# A Minibinder for an Iron-Molybdenum Cofactor Biosynthesis Domain

The target is a dinitrogenase iron-molybdenum cofactor biosynthesis domain-containing protein from Ignavibacteria.

Target sequence: MTIALAVETDSFDSELSDVFGRCKYLLIYNSEDQSEKIIPNPFAAAFDGAGIQTSQLLIENNCDVLIVSKIGNQALIFLESVGIKVYKSNKDKAQSVIELFNKGKLEEMNFPNDLKRGRRKRYRNRGKF

Starting binder, 63 residues: QLEDFVEFFYQRLAKYPLSPEFARYLALYLAREFFRRYGGSLSDEEMREEAERFFERFLRDPE

The two are predicted to dock like this:
Amino acid sequence: MTIALAVETDSFDSELSDVFGRCKYLLIYNSEDQSEKIIPNPFAAAFDGAGIQTSQLLIENNCDVLIVSKIGNQALIFLESVGIKVYKSNKDKAQSVIELFNKGKLEEMNFPNDLKRGRRKRYRNRGKF
Amino acid sequence: QLEDFVEFFYQRLAKYPLSPEFARYLALYLAREFFRRYGGSLSDEEMREEAERFFERFLRDPE
Repeated sequence: MTIALAVETDSFDSELSDVFGRCKYLLIYNSEDQSEKIIPNPFAAAFDGAGIQTSQLLIENNCDVLIVSKIGNQALIFLESVGIKVYKSNKDKAQSVIELFNKGKLEEMNFPNDLKRGRRKRYRNRGKF
Repeated sequence: QLEDFVEFFYQRLAKYPLSPEFARYLALYLAREFFRRYGGSLSDEEMREEAERFFERFLRDPE
């Protein structure tokens, strides 16, 4: 299982970032071989679409799980659509957050299906028939 | 047509620092989400006008 954490420094004892798309770094931990790496997020200062652009890094690194403090609704819906599970954590040190995740203490974030699609048909302009 | 909106979104994604593979996937994702939300409830002309607003809202989602 490959787990990504949105973090503020290039240290393994960094705290989580406040918001996913604006994180300075991603800490990527593989639970099967205990490997870790930290990559910079070049999209942290993007004018718009920071969460979507940052999501690119998760896919490129074959992440199965993302742990964040906050994330935008569009990024969350997109990550769910590609099969990346998103968990919420309070801001804390990444090591403590990983421990809570391994103990099943973090809550998975879910976006209601009603918000991902139109709820009802709308009236349409049919004047050209 | 779904394909027309895949191209619509793909062209607009070209200004962002996205890999071609990711941009292509995202364009398809956006077109499917757009049609799921507005398909069947808007005329073709309304759909084209709404697609620009949909794209801007998608990119300007806070966070």

The target's site combines a hydrophobic helical surface (Ile52, Ile59, Phe78, Val82) with polar Gln53, Gln56 and Gln74, and loops bearing Asp48, Gly49 and Gly72. The binder meets it with its second and third helices and adjoining loops.

All structures and binding outcomes here are computed, not measured. Each trial alters the best design so far, called the template.

## 1. L59M

The L59M variant's predicted affinity is higher than the starting design's. In the binder's third helix, methionine keeps leucine's backbone hydrogen bond to target Gly49 but gives up packing against Asp48. These contacts do not explain the gain. The edit enters the template.

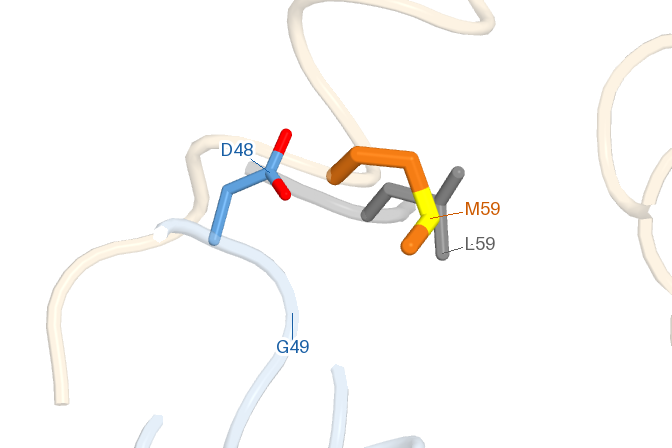
L59M beside target Asp48 and Gly49, with the old side chain gray, the new one orange and target residues blue. In every panel, a dashed line is a polar contact in that particular model; the text goes by what most predictions agree on, which may be fewer bonds.

## 2. F22A, Y29N, D61N

With F22A, Y29N and D61N, the modelled complex seems far more loosely bound. In the template, binder Phe22 and Tyr29 both touch target Phe78, while binder Asp61 hydrogen-bonds to target Gln74's backbone. The variant cannot be placed reliably. Losing aromatic surface is a plausible cause, though no edit is isolated.

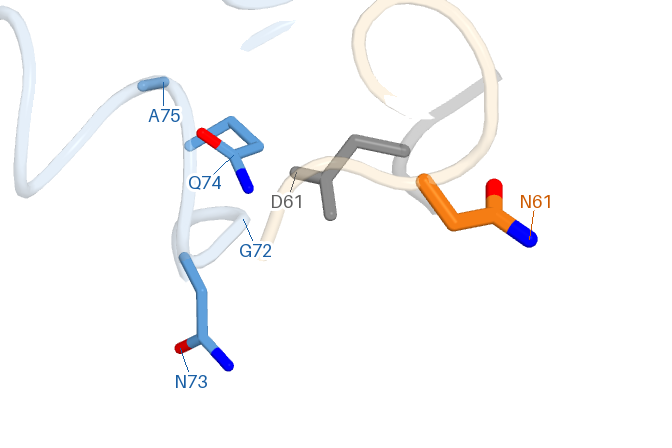
D61N, laid onto the template's pose, near target Gly72, Asn73, Gln74 and Ala75.

## 3. F58W

F58W is predicted to make a poorer binder than the template. At this third-helix position, tryptophan retains phenylalanine's packing against target Ile52 and Gln74 and adds a hydrogen bond to Gln74. The larger ring may fit awkwardly, although the contacts reveal no penalty.

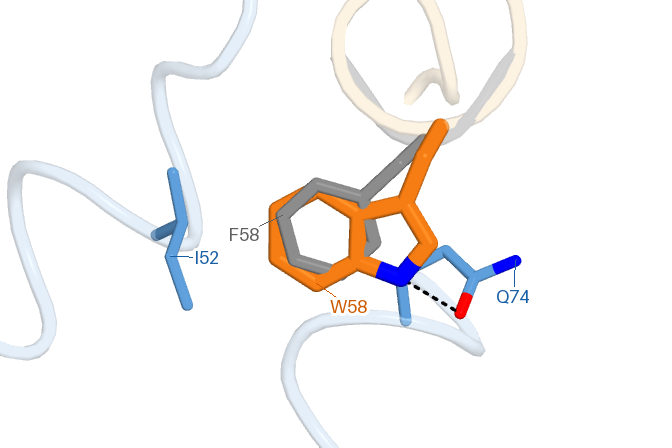
F58W beside target Ile52 and Gln74.

## 4. F22M, Y25M, L26W

The variant carrying F22M, Y25M and L26W is computed to be a much weaker binder. On the binder's second helix, Met22 loses target Ile52, Met25 keeps tyrosine's partners, and Trp26 extends to target Gln74. The binder shifts, and its Asp61 releases Gln74. Since the replacements are all hydrophobic, shape probably matters here too.

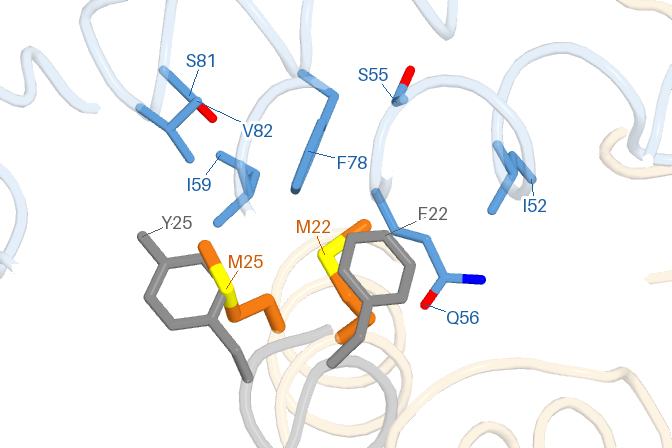
F22M and Y25M near target Ile52, Gln56, Ile59, Phe78 and Val82.

## 5. E33R

The E33R variant's predicted affinity exceeds the template's. Binder Glu33, on the second helix, has no stable partner on the target, whereas arginine hydrogen-bonds to target Gln74. Its longer reach and donor groups plausibly suit that amide. The edit joins L59M in the template.

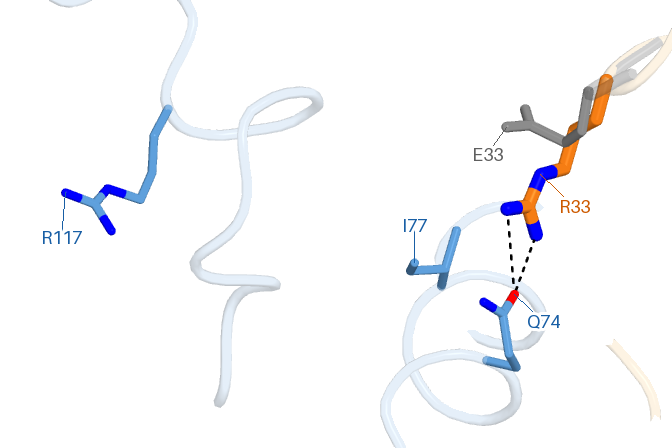
E33R near target Gln74, Ile77 and Arg117.

## 6. L18M

With L18M, the modelled complex seems about as tightly bound. The binder's loop residue Leu18 rests against target Gln53 and Gln56; methionine keeps only Gln56. The binder also moves, bringing its Asp61 to target Gly72 and the Asn73 backbone, perhaps in compensation. The template keeps leucine.

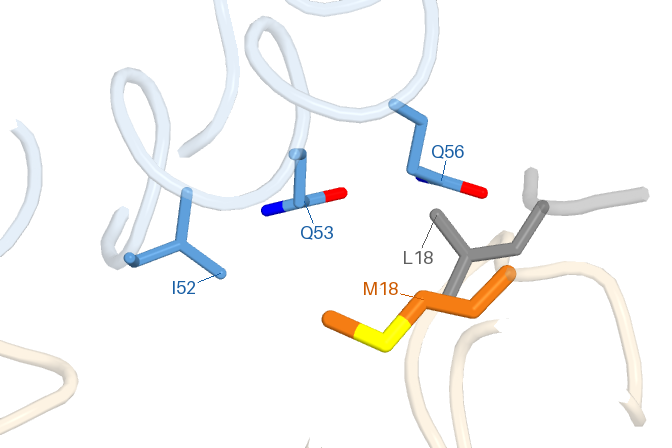
L18M beside target Ile52, Gln53 and Gln56.

## 7. P17Y, L18T, F58L

Together, P17Y, L18T and F58L are expected to give a far poorer binder. The template's Pro17 lies against target Phe43 and Gln53, its Leu18 against Gln53 and Gln56, and its Phe58 against Ile52 and Gln74. No dependable arrangement emerges for the variant. Removing proline may loosen the loop, but the edits' effects cannot be separated.

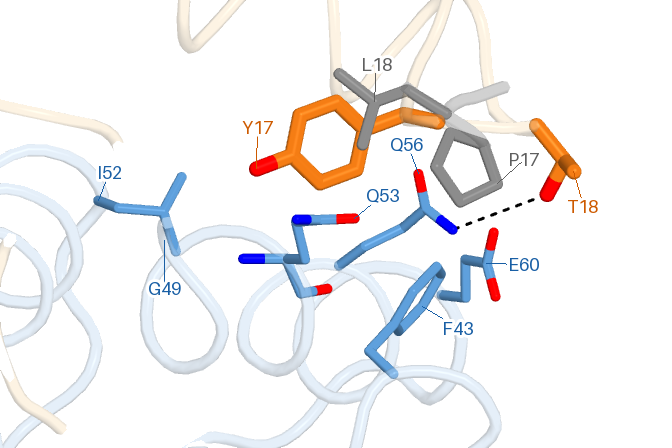
P17Y and L18T near target Phe43, Gln53 and Gln56.

## 8. F58N

As a variant of the template, F58N is a weaker binder in the prediction. Asparagine only grazes target Ile52 and Gln74, which phenylalanine covers, suggesting a cost in nonpolar packing. Elsewhere, binder Pro17 loses its backbone hydrogen bond to target Gln56, while binder Tyr29 gains one to target Phe78's backbone.

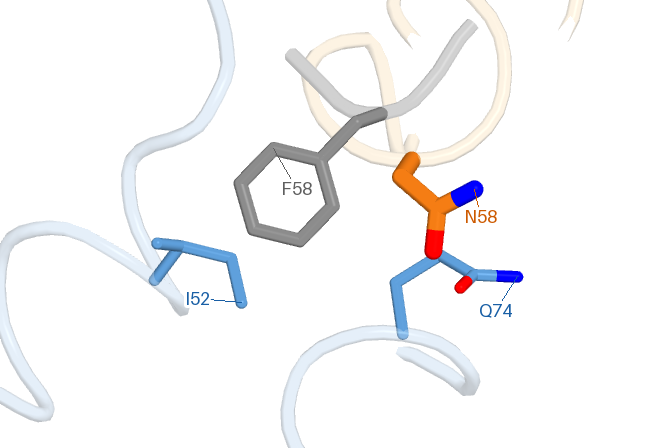
F58N beside target Ile52 and Gln74.

## 9. Y29H

The Y29H variant's computed affinity is lower than the template's. On the binder's second helix, tyrosine leans on target Phe78 and Ser81; histidine touches Ile77 and Phe78 and hydrogen-bonds to Ser81. The contacts leave the decline unexplained, though a smaller, more polar ring may suit this surface less well.

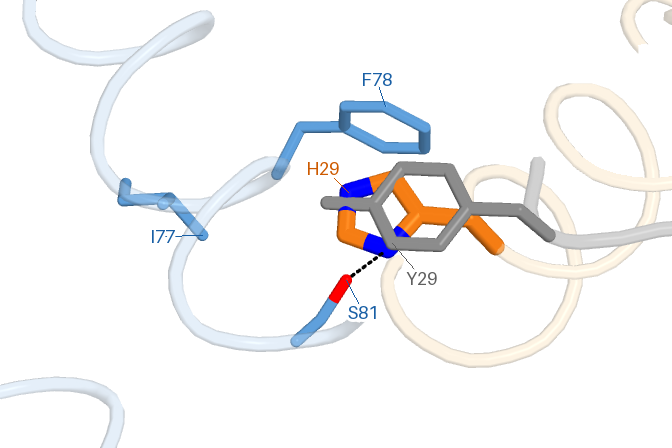
Y29H beside target Ile77, Phe78 and Ser81.

## 10. F58T

With F58T, the complex is predicted to hold about as tightly. Threonine keeps contact with target Gln74 but not Ile52. Binder Phe22 also leaves Ile52, while binder Met59 moves onto it. That repacking, absent with asparagine, may explain why threonine is tolerated. The template retains Phe58.

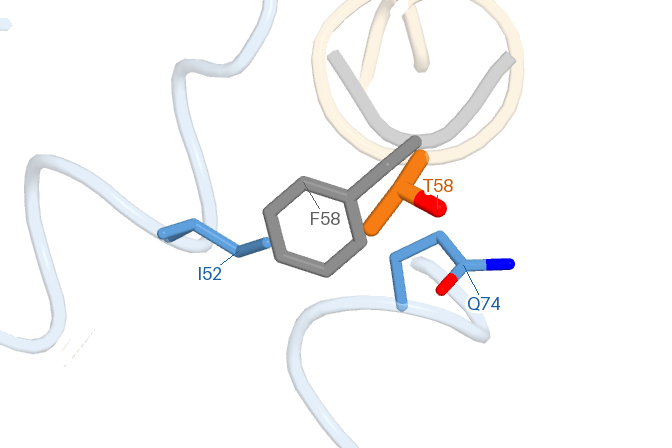
F58T beside target Ile52 and Gln74.

## 11. Y16E, R37V, D61T

Y16E, R37V and D61T yield a binder predicted to be on par with the template. Binder Glu16 replaces a hydrogen bond to target Asp48 with a nearby like charge, and position 37 still has no lasting contact. Possibly offsetting the repulsion, the backbones of binder Thr61, Pro62 and Glu63 hydrogen-bond to target Gly49, Arg22 and Gly51, respectively. None of the edits is kept.

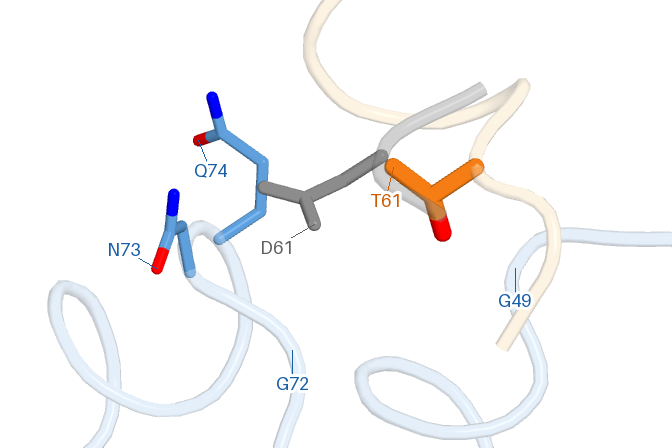
D61T near target Gly49, Gly72, Asn73 and Gln74.

## 12. F22I, R37L, E63R

The F22I, R37L and E63R variant is modelled as a much weaker binder. Binder Phe22 spans target Ile52, Gln56, Ile59 and Phe78, but isoleucine reaches only Gln56. Binder Leu37 stays uninvolved, and Arg63 switches the tail's backbone hydrogen bond from target Gly72 to Gly21. Lost hydrophobic packing is a likely, though unisolated, cause.

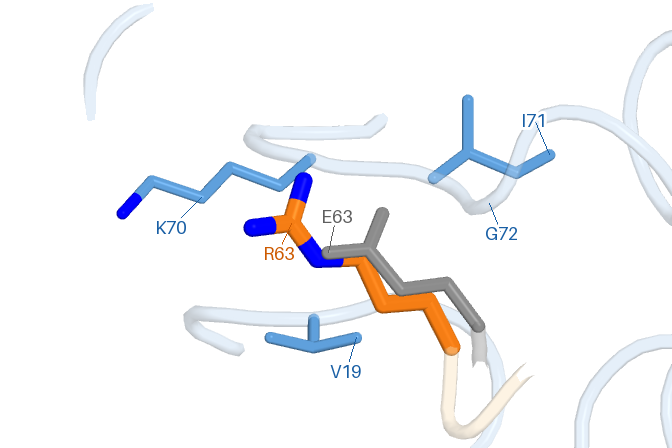
E63R near target Val19, Lys70, Ile71 and Gly72.

## 13. F22H, Y25F, R33L

For F22H, Y25F and R33L combined, predicted affinity falls far below the template's. The original binder residues Phe22 and Tyr25 cover the hydrophobic surface around target Phe78, and leucine cannot reproduce arginine's hydrogen bond to target Gln74. The variant's placement is uncertain, so individual contributions remain unknown.

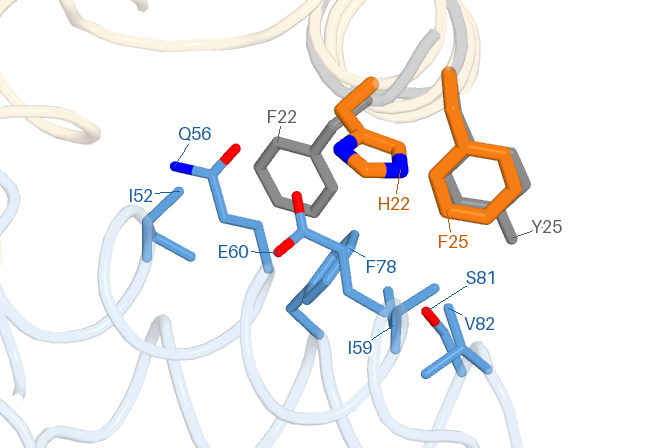
F22H and Y25F, laid onto the template's pose, near target Ile52, Ile59, Phe78 and Val82.

## 14. L26V

With L26V, the modelled complex seems about as tightly bound as before. Valine preserves this second-helix position's packing against target Ile52 and Phe78, and binder Met59 gains contact with Ile52. A shorter aliphatic side chain apparently suffices. The template is unchanged.

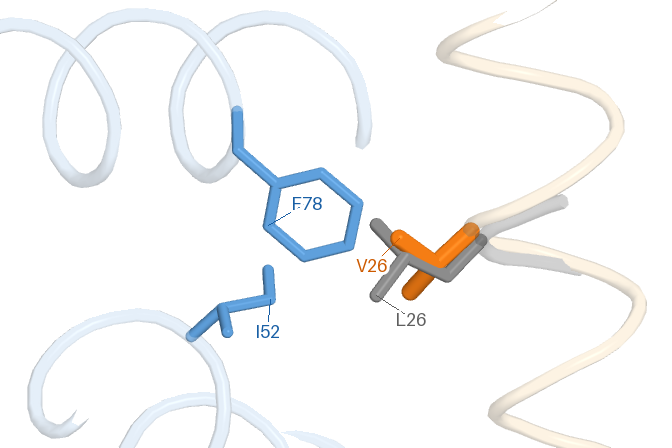
L26V beside target Ile52 and Phe78.

## 15. M59E

M59E is predicted to make a far poorer binder. The backbone hydrogen bond to target Gly49 survives, but glutamate puts negative charge beside target Asp48. Repulsion probably drives the accompanying shift, in which binder Tyr16 and Pro17 lose their hydrogen bonds and binder Phe22 leaves target Ile52.

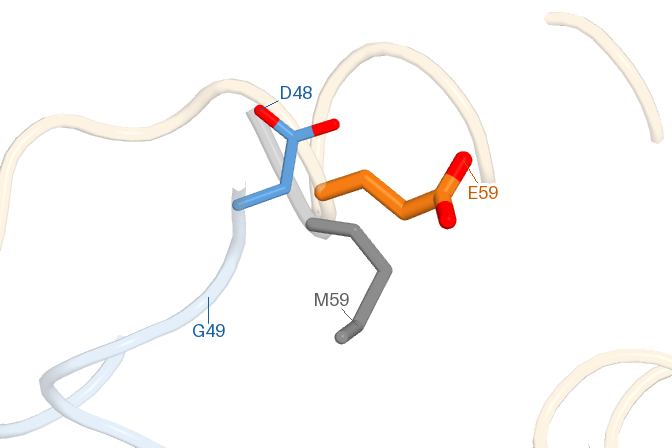
M59E beside target Asp48 and Gly49.

## 16. L26V, R57D, P62N

The variant with L26V, R57D and P62N is a stronger predicted binder than the template. Where binder Pro62 has no persistent contact, asparagine hydrogen-bonds to the target backbone at Ala50, Gly51 and Ile52, and nestles against Gly51, Ile52, Gln74 and Ala75. Binder Val26 keeps leucine's partners, Asp57 merely brushes target Gln74, and binder Met59 now packs against target Asp48, Gly49 and Ile52. The contacts point toward Asn62, but no trial isolates it. All three edits are kept.

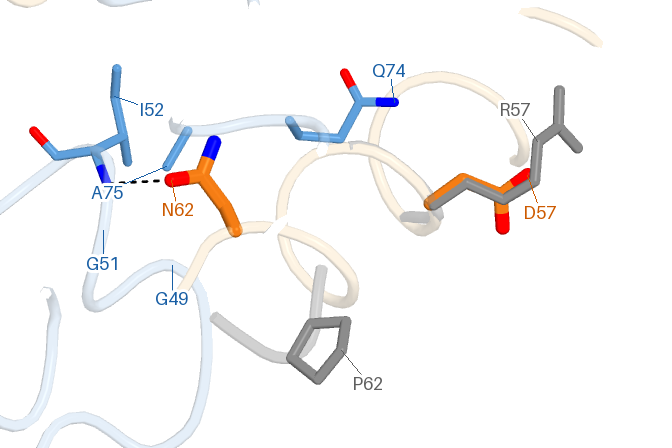
P62N and R57D near target Gly51, Ile52, Gln74 and Ala75, with the old binder laid onto the new pose.

## What the target asks of a binder

The best design comes from trial 16 and carries L26V, E33R, R57D, L59M and P62N. Its interface is modelled with confidence, and its predicted binding is far better than the starting design's.

Final sequence: QLEDFVEFFYQRLAKYPLSPEFARYVALYLARRFFRRYGGSLSDEEMREEAERFFEDFMRDNE

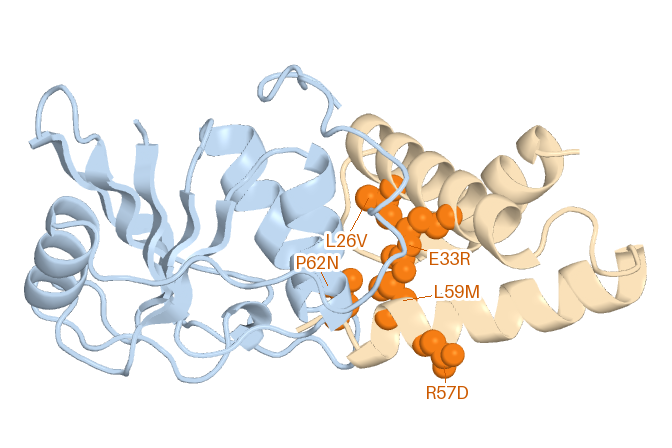
The final complex, with the target pale blue, the binder pale orange and side chains that differ from the start as orange spheres.

The predictions favor a binder helix that presents aromatic Phe22, Tyr25 and Tyr29, with leucine or valine at 26, to the hydrophobic surface around target Phe78. Every variant replacing Phe22 fares far worse, although each carries other edits too. Binder position 58 accepts phenylalanine or threonine better than tryptophan or asparagine.

Around this core, they favor binder Arg33 reaching target Gln74, uncharged methionine at binder position 59, and a tail that pairs with the target's exposed backbone, as Asn62 does. The best design also retains its Pro17 loop against target Phe43, Gln53 and Gln56.

They argue against an acidic residue at binder position 59, next to target Asp48, and against trading a well-fitting aromatic ring for one that merely offers another hydrogen bond.